User: How does this antibody Fv sit on its target, a lasso peptide biosynthesis PqqD family chaperone from Micromonospora ureilytica?

Target: MTLSLRRDVVLNEVDDGLVLLDERTGRYWHLNGTAEQMLRELLAGHSPAETAHRLTAVPANDAPVDDEFRNRVTADVQAFVDGLVRAKLVTT

Starting design: VH: EVQLVESGGGLVQPGGSLRLSCATSGFTSSLDEDSWVRQAPGKGLVWIGEVLSGNALYNYTPSLKDQFTISRDNAKNTLYLQMNSLRAEDTAVYYCTREVIIERDGEEELIFYWGQGTLVTVSS VL: DIQMTQSPSSLSASVGDRVTITCRASQDVEDDLNWYQQKPGKAPKLLIYYADKLASGVPSRFSGSGSGTDFTFTISSLQPEDIATYYCQQGLLGSRTFGQGTKLEIK

A model of the two together, with the target as the first chain:
């Protein structure tokens, strides 16, 4: 799956995050911090599974990230993609 | 079946803040849209804003964005509206809504769920 | 911002009458136009979506038509329980703007 912004959608970096402006409708969408990271990875060409792996690859402590947690994060990334498609912000 | 129950309304003084909650139950989907809508006494409906993808994407009526913040706690299935710097004109019944899209026979069917509303009164 | 203007603001009609309410958008909203019914003291209820599609469980006397900027909502034969305020709402542009409402009363 290759994800790209629709031609009328502009990505703007603001003080503490990303905003997607839909120039056709005049709507703007604010992304929370996790959504910002997901979008950057997806636009760079990573799949939902690859994005989830990159989001969970932080060596925070001795507790390893298991496959069940990564599967849940992958589902979250896919739901985010579904929301972007529903909002007509991206093409796949 | 989806049910929405608002809470947290009441009397607040001008300049005050209040957080409304909307507890949701029933089946949900990542495609559902959650919104807040208000209605001042004797007046029409005013859309405040929405969240998509659980808690990822937010859109607001521009004139209300600086005063209102929408958030969602997916673990608690609860939508929130944080209201700040409240004024008398913010007195209204506040509704939460959920828009659900169901595909049937290749066509989309749209279902809107509304809570019963919670009254916020801004008065000295 | 998109302005949604309903006409008339209020009307009275007799049981059995055909009732027509119009909604005009300040910009093209395609077919993304909903109609809601709100009875006193109650939350709104969706009647029509995508301009002309009847919501589940809504009586067939209700209908909608139009596209672009001009939309019409019709009750083919007014019933006593149809006393309510009716709102249109566009969902395509900017915020999801409601019209100002049309109050319907029985003569």
């Amino acid at each position: 799956m290759t994800l790209s912004l629709r031609r009328d959608v502009v990505l703007n970096e603001v003080d503490d995050g990303l905003v997607l402006l839909d120039e056709r409708t005049g709507r703007y969408w604010h992304l929370n911090g996790t959504a910002e990271q997901m979008l950057r990875e997806l636009l760079a060409g990573h799949s939902p599974a690859e994005t989830a792996h990159r989001l969970t690859a932080v060596p925070a402590n001795d507790a390893p990230v298991d496959d069940e947690f990564r599967n849940r994060v992958t589902a979250d990334v896919q739901a985010f993609v579904d929301g972007l498609v529903r909002a007509k912000l991206v093409t796949t | 079946e989806v049910q929405l129950v608002e809470s947290g309304g009441g009397l607040v003084q001008p300049g005050g803040s209040l957080r409304l909650s909307c507890a949701t139950s029933g089946f949900t989907s990542s495609l559902d849209e959650d919104s807040w809508v208000r209605q001042a006494p004797g007046k029409g409906l005013v859309w405040i804003g929405e969240v998509l993808s659980g808690n990822a994407l937010y859109n607001y009526t521009p004139s209300l964005k600086d005063q209102f913040t929408i958030s969602r706690d997916n673990a608690k299935n609860t939508l929130y509206l944080q209201m700040n710097s409240l004024r008398a004109e913010d007195t209204a019944v506040y509704y939460c809504t959920r828009e659900v899209i169901i595909e049937r026979d290749g066509e989309e069917e749209l279902i809107f769920y509304w809570g019963q509303g919670t009254l916020v009164t801004v008065s000295s | 911002d998109i302005q949604m203007t309903q006409s008339p603001s209020s009307l009275s009609a007799s049981v059995g009458d055909r009732v027509t309410i119009t909604c005009r958008a300040s910009q093209d909203v395609e077919d993304d136009l909903n109609w809601y019914q709100q009875k006193p003291g109650k939350a709104p209820k969706l009647l029509i979506y995508y301009a002309d599609k009847l919501a589940s469980g809504v009586p067939s006397r209700f209908s909608g038509s139009g596209s672009g900027t001009d939309f019409t909502f019709t009750i083919s034969s007014l019933q006593p329980e149809d006393i309510a305020t009716y709102y249109c709402q566009q969902g395509l542009l900017g915020s999801r703007t409601f019209g100002q409402g049309t109050k319907l009363e029985i003569k």

Model: The structures and binding effects here, however believable, are computed rather than measured. Numbering is sequential along each chain.

Heavy-chain Ala56 and Tyr58 pair backbones with target Asn32 and His30, while heavy-chain Leu57 rests against target Trp29, Leu31, Phe80 and Leu84. Heavy-chain Glu33 and Glu99 form salt bridges with target Arg86, and light-chain CDR3 meets target Thr25 and Arg27.

User: I'm curious whether heavy-chain N55S and L57A with light-chain G94N leave the target bound more firmly.

Model: No, less firmly, by prediction. Heavy-chain Ala57 cannot reach target Phe80 and Leu84, and heavy-chain Ser55 trades a hydrogen bond to target Asn32 for contact with Phe80. Light-chain Asn94 loses a bond to target Arg27. Reduced hydrophobic coverage may contribute.

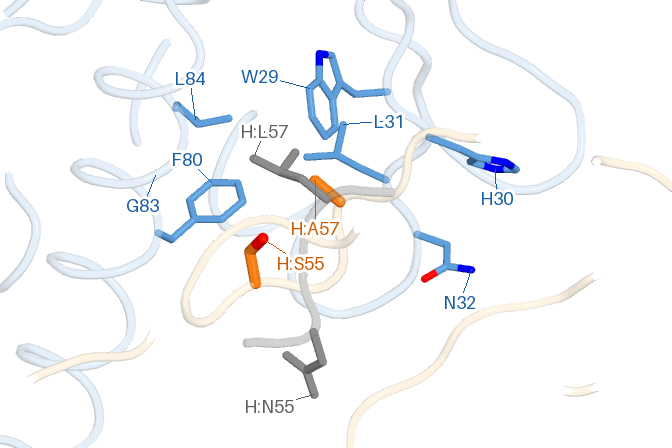
Heavy-chain L57A and N55S near target Trp29, Asn32 and Phe80, with old side chains gray, new ones orange and target residues blue. Dashes in these pictures mark polar contacts in a single prediction; the discussion ignores those that don't recur across predictions.

User: Does heavy-chain L57Y with light-chain E30D represent an improvement?

Model: No, a large predicted regression, with no reliable placement on the target. Light-chain Glu30 only grazes target Arg24 beforehand, so the likelier cause is a bulky, more polar tyrosine fitting the hydrophobic patch poorly.

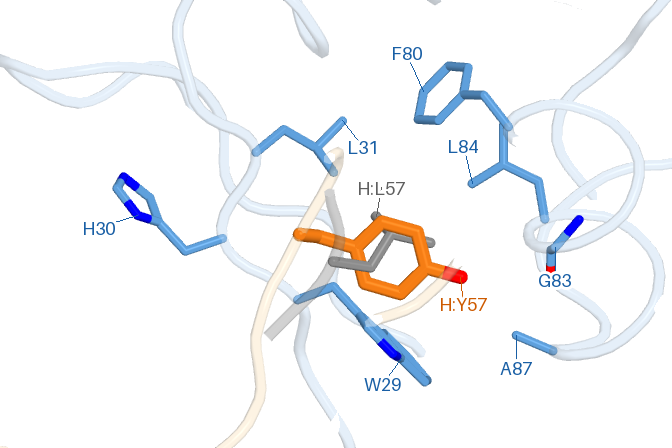
Heavy-chain L57Y near target Trp29, Leu31, Phe80 and Leu84.

User: Is binding gained or reduced with heavy-chain E33F and S53T plus light-chain L93F?

Model: Reduced, in the model. Heavy-chain Phe33 touches target Trp29 but forfeits the Arg86 salt bridge, and heavy-chain Thr53 makes no lasting contact. Light-chain Phe93 still meets target Thr25, while neighboring Gly94 loses both its hydrogen bonds to the target.

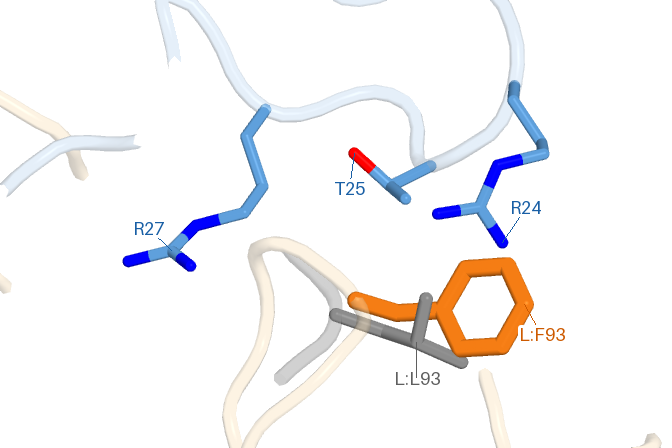
Light-chain L93F near target Arg24, Thr25 and Arg27.

User: Do heavy-chain S53Y and N55H with light-chain L93H enhance binding?

Model: No, they reduce predicted binding. Heavy-chain Tyr53 and light-chain His93 add hydrogen bonds to target Asp76 and Thr25, and heavy-chain His55 keeps the bond to target Asn32. Light-chain Gly94 loses its bond to target Arg27, but the contacts don't clearly explain the decline.

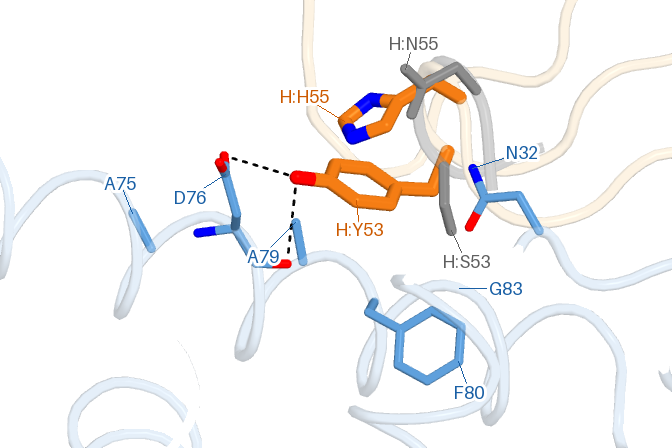
Heavy-chain S53Y and N55H near target Asn32, Asp76 and Phe80.

User: Is the target held more firmly with heavy-chain L52G and Y58N plus light-chain L93D?

Model: No, far less firmly in the prediction, which finds no dependable binding arrangement. Removing the leucines that lie against target Trp29 and Thr25 may cost too much nonpolar contact.

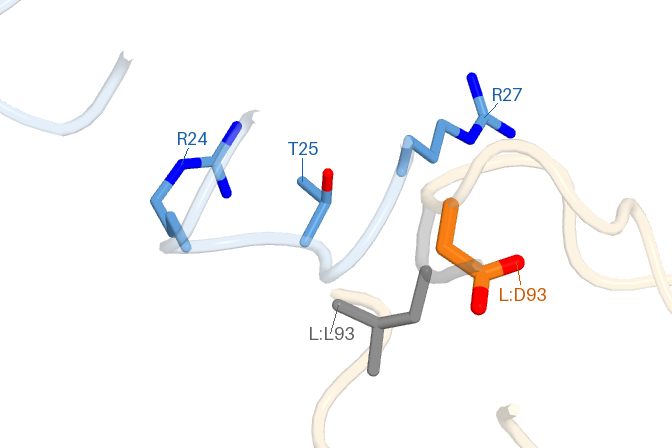
Light-chain L93D, laid onto the earlier design's pose, near target Arg24, Thr25 and Arg27.

User: Is heavy-chain L52T with light-chain L92F an improvement?

Model: No, a computed regression. The shorter heavy-chain Thr52 loses target Trp29. Light-chain Phe92 leans on target Arg24, but light-chain Gly91 and Gly94 lose their hydrogen bonds, suggesting a displaced loop.

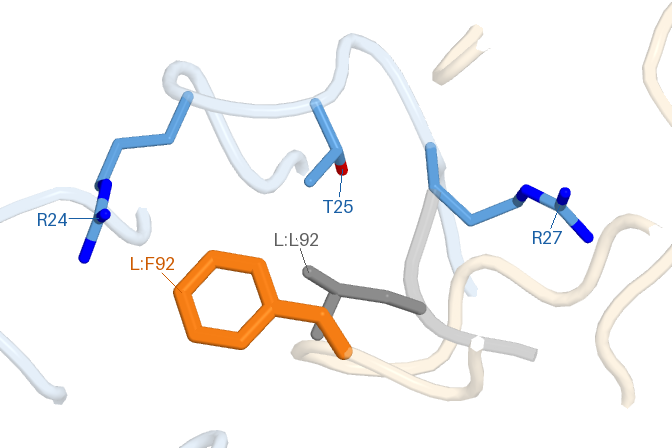
Light-chain L92F near target Arg24, Thr25 and Arg27.

User: Is binding gained or reduced with heavy-chain E33S and light-chain R96Y?

Model: Neither; predicted binding is about unchanged. A salt bridge to target Arg86 and two light-chain hydrogen bonds disappear, perhaps offset by removing a positive charge beside target Arg27. The starting design remains the best design so far.

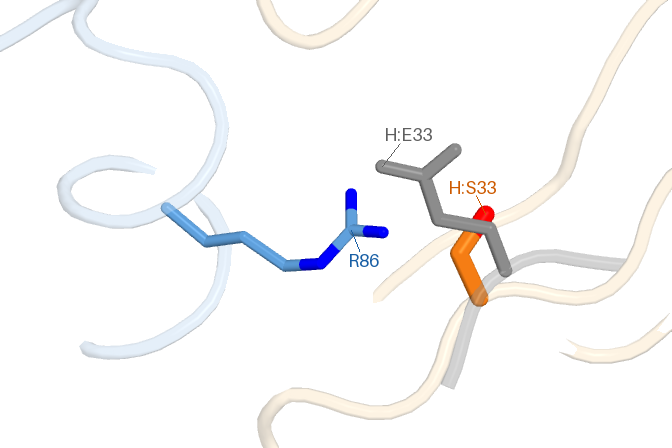
Heavy-chain E33S beside target Arg86.

User: Does the heavy-chain L31S and E33A variant enhance binding?

Model: Yes, it enhances modelled binding and becomes the best design so far. Heavy-chain Ser31 keeps the backbone bond to target Arg86, though Ala33 gives up its salt bridge. Heavy-chain Asn59 and Tyr60 gain hydrogen bonds to target Tyr28, and light-chain Arg96 no longer sits close to target Arg27. Smaller side chains may let the antibody settle differently.

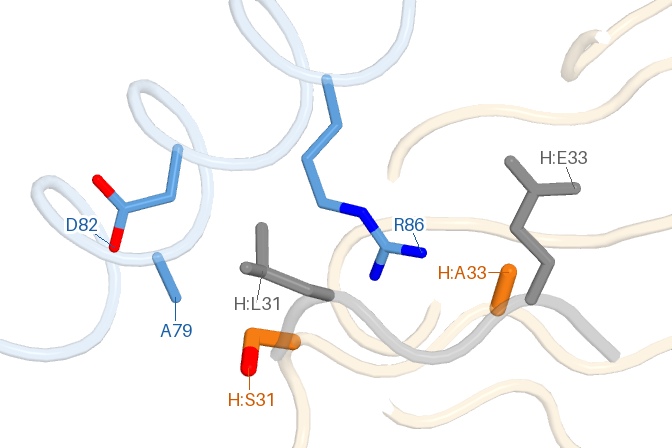
Heavy-chain L31S and E33A near target Ala79, Asp82 and Arg86.

User: I wonder whether adding heavy-chain E50D and Y58G holds the target more firmly.

Model: No, far less firmly, as computed. Both positions keep their contacts with target Trp29 and His30, but heavy-chain Tyr60 loses its bond to target Tyr28. The contacts explain little; glycine might make the paired backbone too flexible.

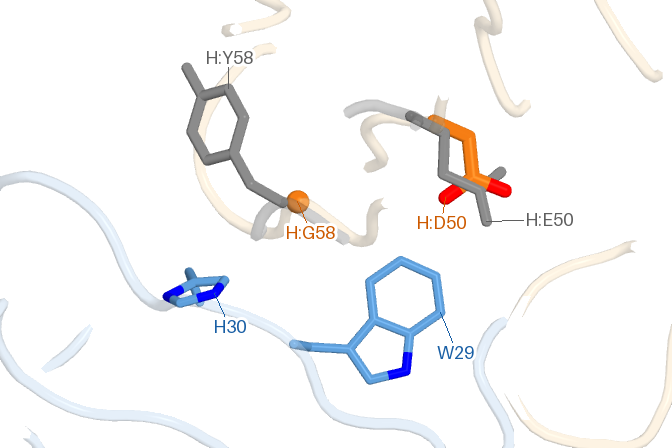
Heavy-chain Y58G and E50D near target Trp29 and His30.

User: Do heavy-chain D32K and L57M improve binding?

Model: No, a regression is predicted. Heavy-chain Met57 keeps leucine's partners and adds target Leu89, but heavy-chain Glu99 loses its salt bridge. The new lysine only brushes target Arg86, yet its positive charge may be unwelcome there.

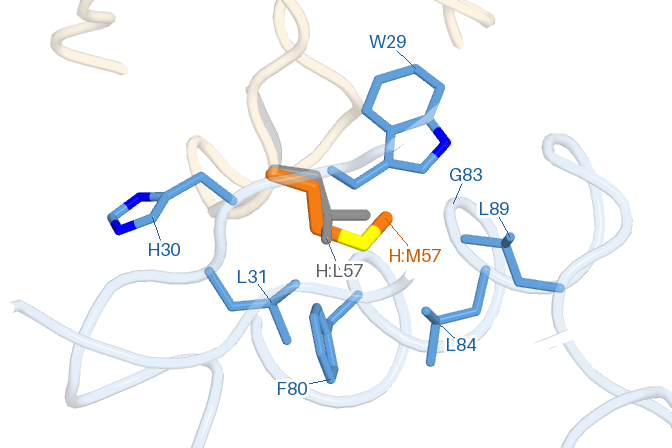
Heavy-chain L57M near target Trp29, Phe80, Leu84 and Leu89.

User: Is binding gained or reduced with heavy-chain D32Q plus light-chain L93W and S95D?

Model: Greatly reduced, by prediction. Light-chain Leu93 now lies against target Trp29, Arg86 and Ala87, and tryptophan retains only Arg86. Light-chain Asp95 gains a salt bridge to target Arg27, but heavy-chain Gln32 has no stable partner, and heavy-chain Ser31 and Glu99 lose their bonds to target Arg86.

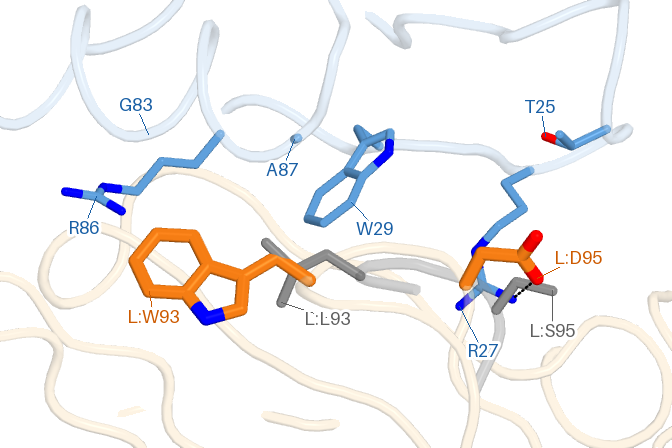
Light-chain L93W and S95D near target Arg27, Trp29 and Arg86.

User: Do heavy-chain Y58S and D105G with light-chain G91S enhance binding?

Model: Yes, they enhance predicted binding, and all three carry forward. Heavy-chain Ser58 preserves backbone pairing with target His30, so the ring appears dispensable. Light-chain Ser91 and Ser95 gain backbone bonds to target Arg27, while heavy-chain position 105 stays off the interface. No single replacement can be credited.

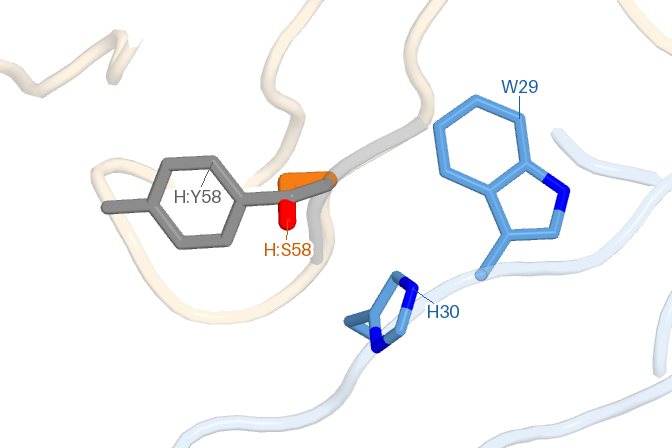
Heavy-chain Y58S near target Trp29 and His30.

User: I'd like to know whether heavy-chain V100A with light-chain L92F binds more firmly than the best design so far.

Model: No, less firmly, in the model. Heavy-chain Ala100 merely skims target Arg86. Light-chain Phe92 adds contact with target Arg24, but light-chain positions 91 and 94 again lose hydrogen bonds, suggesting that the ring disturbs this loop.

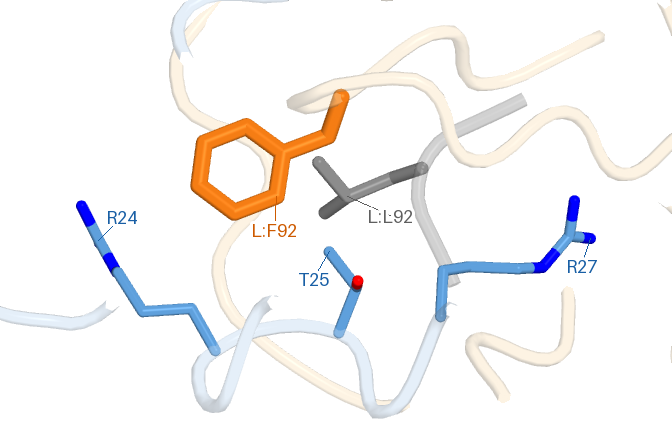
Light-chain L92F beside target Arg24, Thr25 and Arg27.

User: Are heavy-chain S31P and S58Q with light-chain S91N an improvement?

Model: No, a large computed regression. Heavy-chain Gln58 and light-chain Asn91 keep their backbone bonds, but heavy-chain Pro31 loses target Asp82, and heavy-chain Ala56 unpairs from target Asn32. Proline's rigidity may contribute.

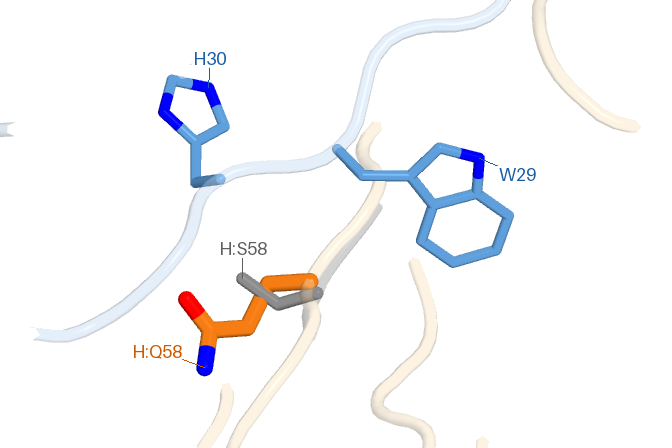
Heavy-chain S58Q near target Trp29 and His30.

User: Is binding gained or reduced with heavy-chain S53G and I101L?

Model: Gained, by prediction, and both are kept. Heavy-chain Gly53 gives up a hydrogen bond to target Ala79, while heavy-chain Leu101 rests on target Arg86 as isoleucine does. Heavy-chain Ser30 and Ser58 gain bonds to target Asp82 and Asn32, perhaps because glycine eases the fit against the helix.

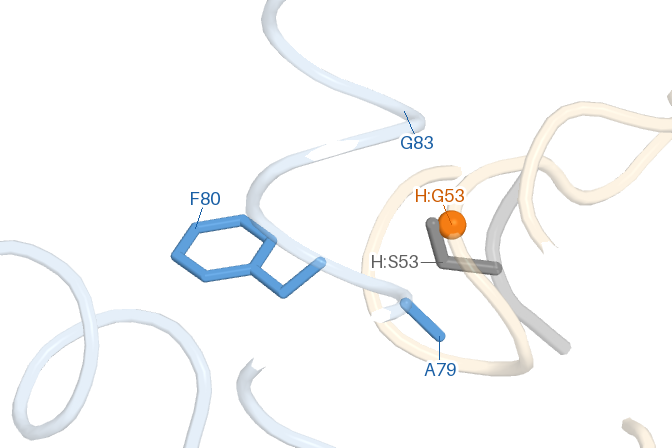
Heavy-chain S53G near target Ala79, Phe80 and Gly83.

User: Does the heavy-chain E99Q, L101W and L110E variant enhance binding?

Model: No, expected binding is essentially unaltered, so it is not kept. Heavy-chain Gln99 loses the salt bridge to target Arg86, but heavy-chain Glu108 forms one, possibly compensating. Heavy-chain Trp101 still covers that arginine, while Glu110 makes no lasting contact.

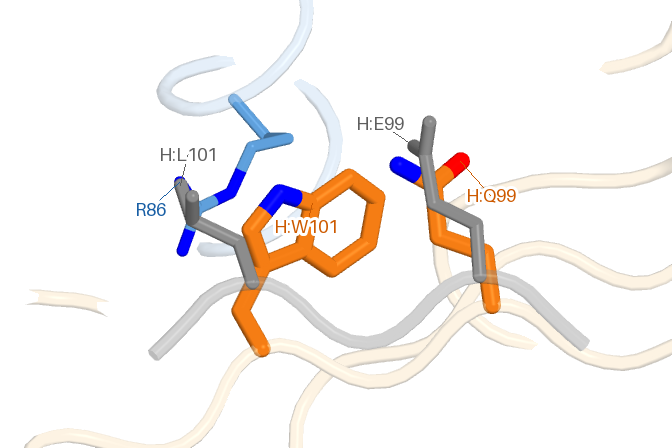
Heavy-chain L101W and E99Q beside target Arg86.

User: Which design is best overall?

Model: The one carrying heavy-chain L31S, E33A, S53G, Y58S, I101L and D105G with light-chain G91S. It is predicted to bind far better than the start, with a confidently modelled interface.

Final design: VH: EVQLVESGGGLVQPGGSLRLSCATSGFTSSSDADSWVRQAPGKGLVWIGEVLGGNALSNYTPSLKDQFTISRDNAKNTLYLQMNSLRAEDTAVYYCTREVLIERGGEEELIFYWGQGTLVTVSS VL: DIQMTQSPSSLSASVGDRVTITCRASQDVEDDLNWYQQKPGKAPKLLIYYADKLASGVPSRFSGSGSGTDFTFTISSLQPEDIATYYCQQSLLGSRTFGQGTKLEIK

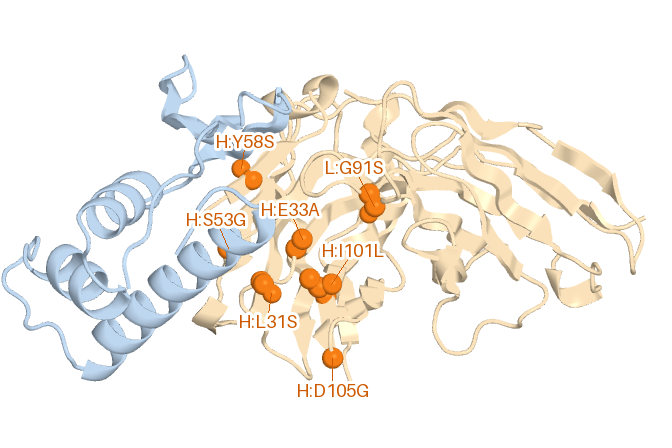
The final complex, target pale blue and binder pale orange, with side chains that differ from the start as orange spheres.

User: What does this target want from a binder?

Model: The predictions favor backbone pairing from heavy-chain positions 56 and 58 to target Asn32 and His30, with serine at 58 adding a hydrogen bond. Leucines at heavy-chain 52 and 57 and light-chain 93 cover the surface around target Trp29 and Phe80.

Along the target helix, they favor small residues at heavy-chain 31, 33 and 53. Target Arg86 is served by an acidic partner such as heavy-chain Glu99 and a nonpolar side chain at heavy-chain 101; a second salt bridge appears unnecessary.

They disfavor variants that replace those three leucines, put phenylalanine at light-chain 92, or introduce heavy-chain Pro31, Lys32 or Gly58. Because every variant combines replacements, these preferences for individual positions remain inferences.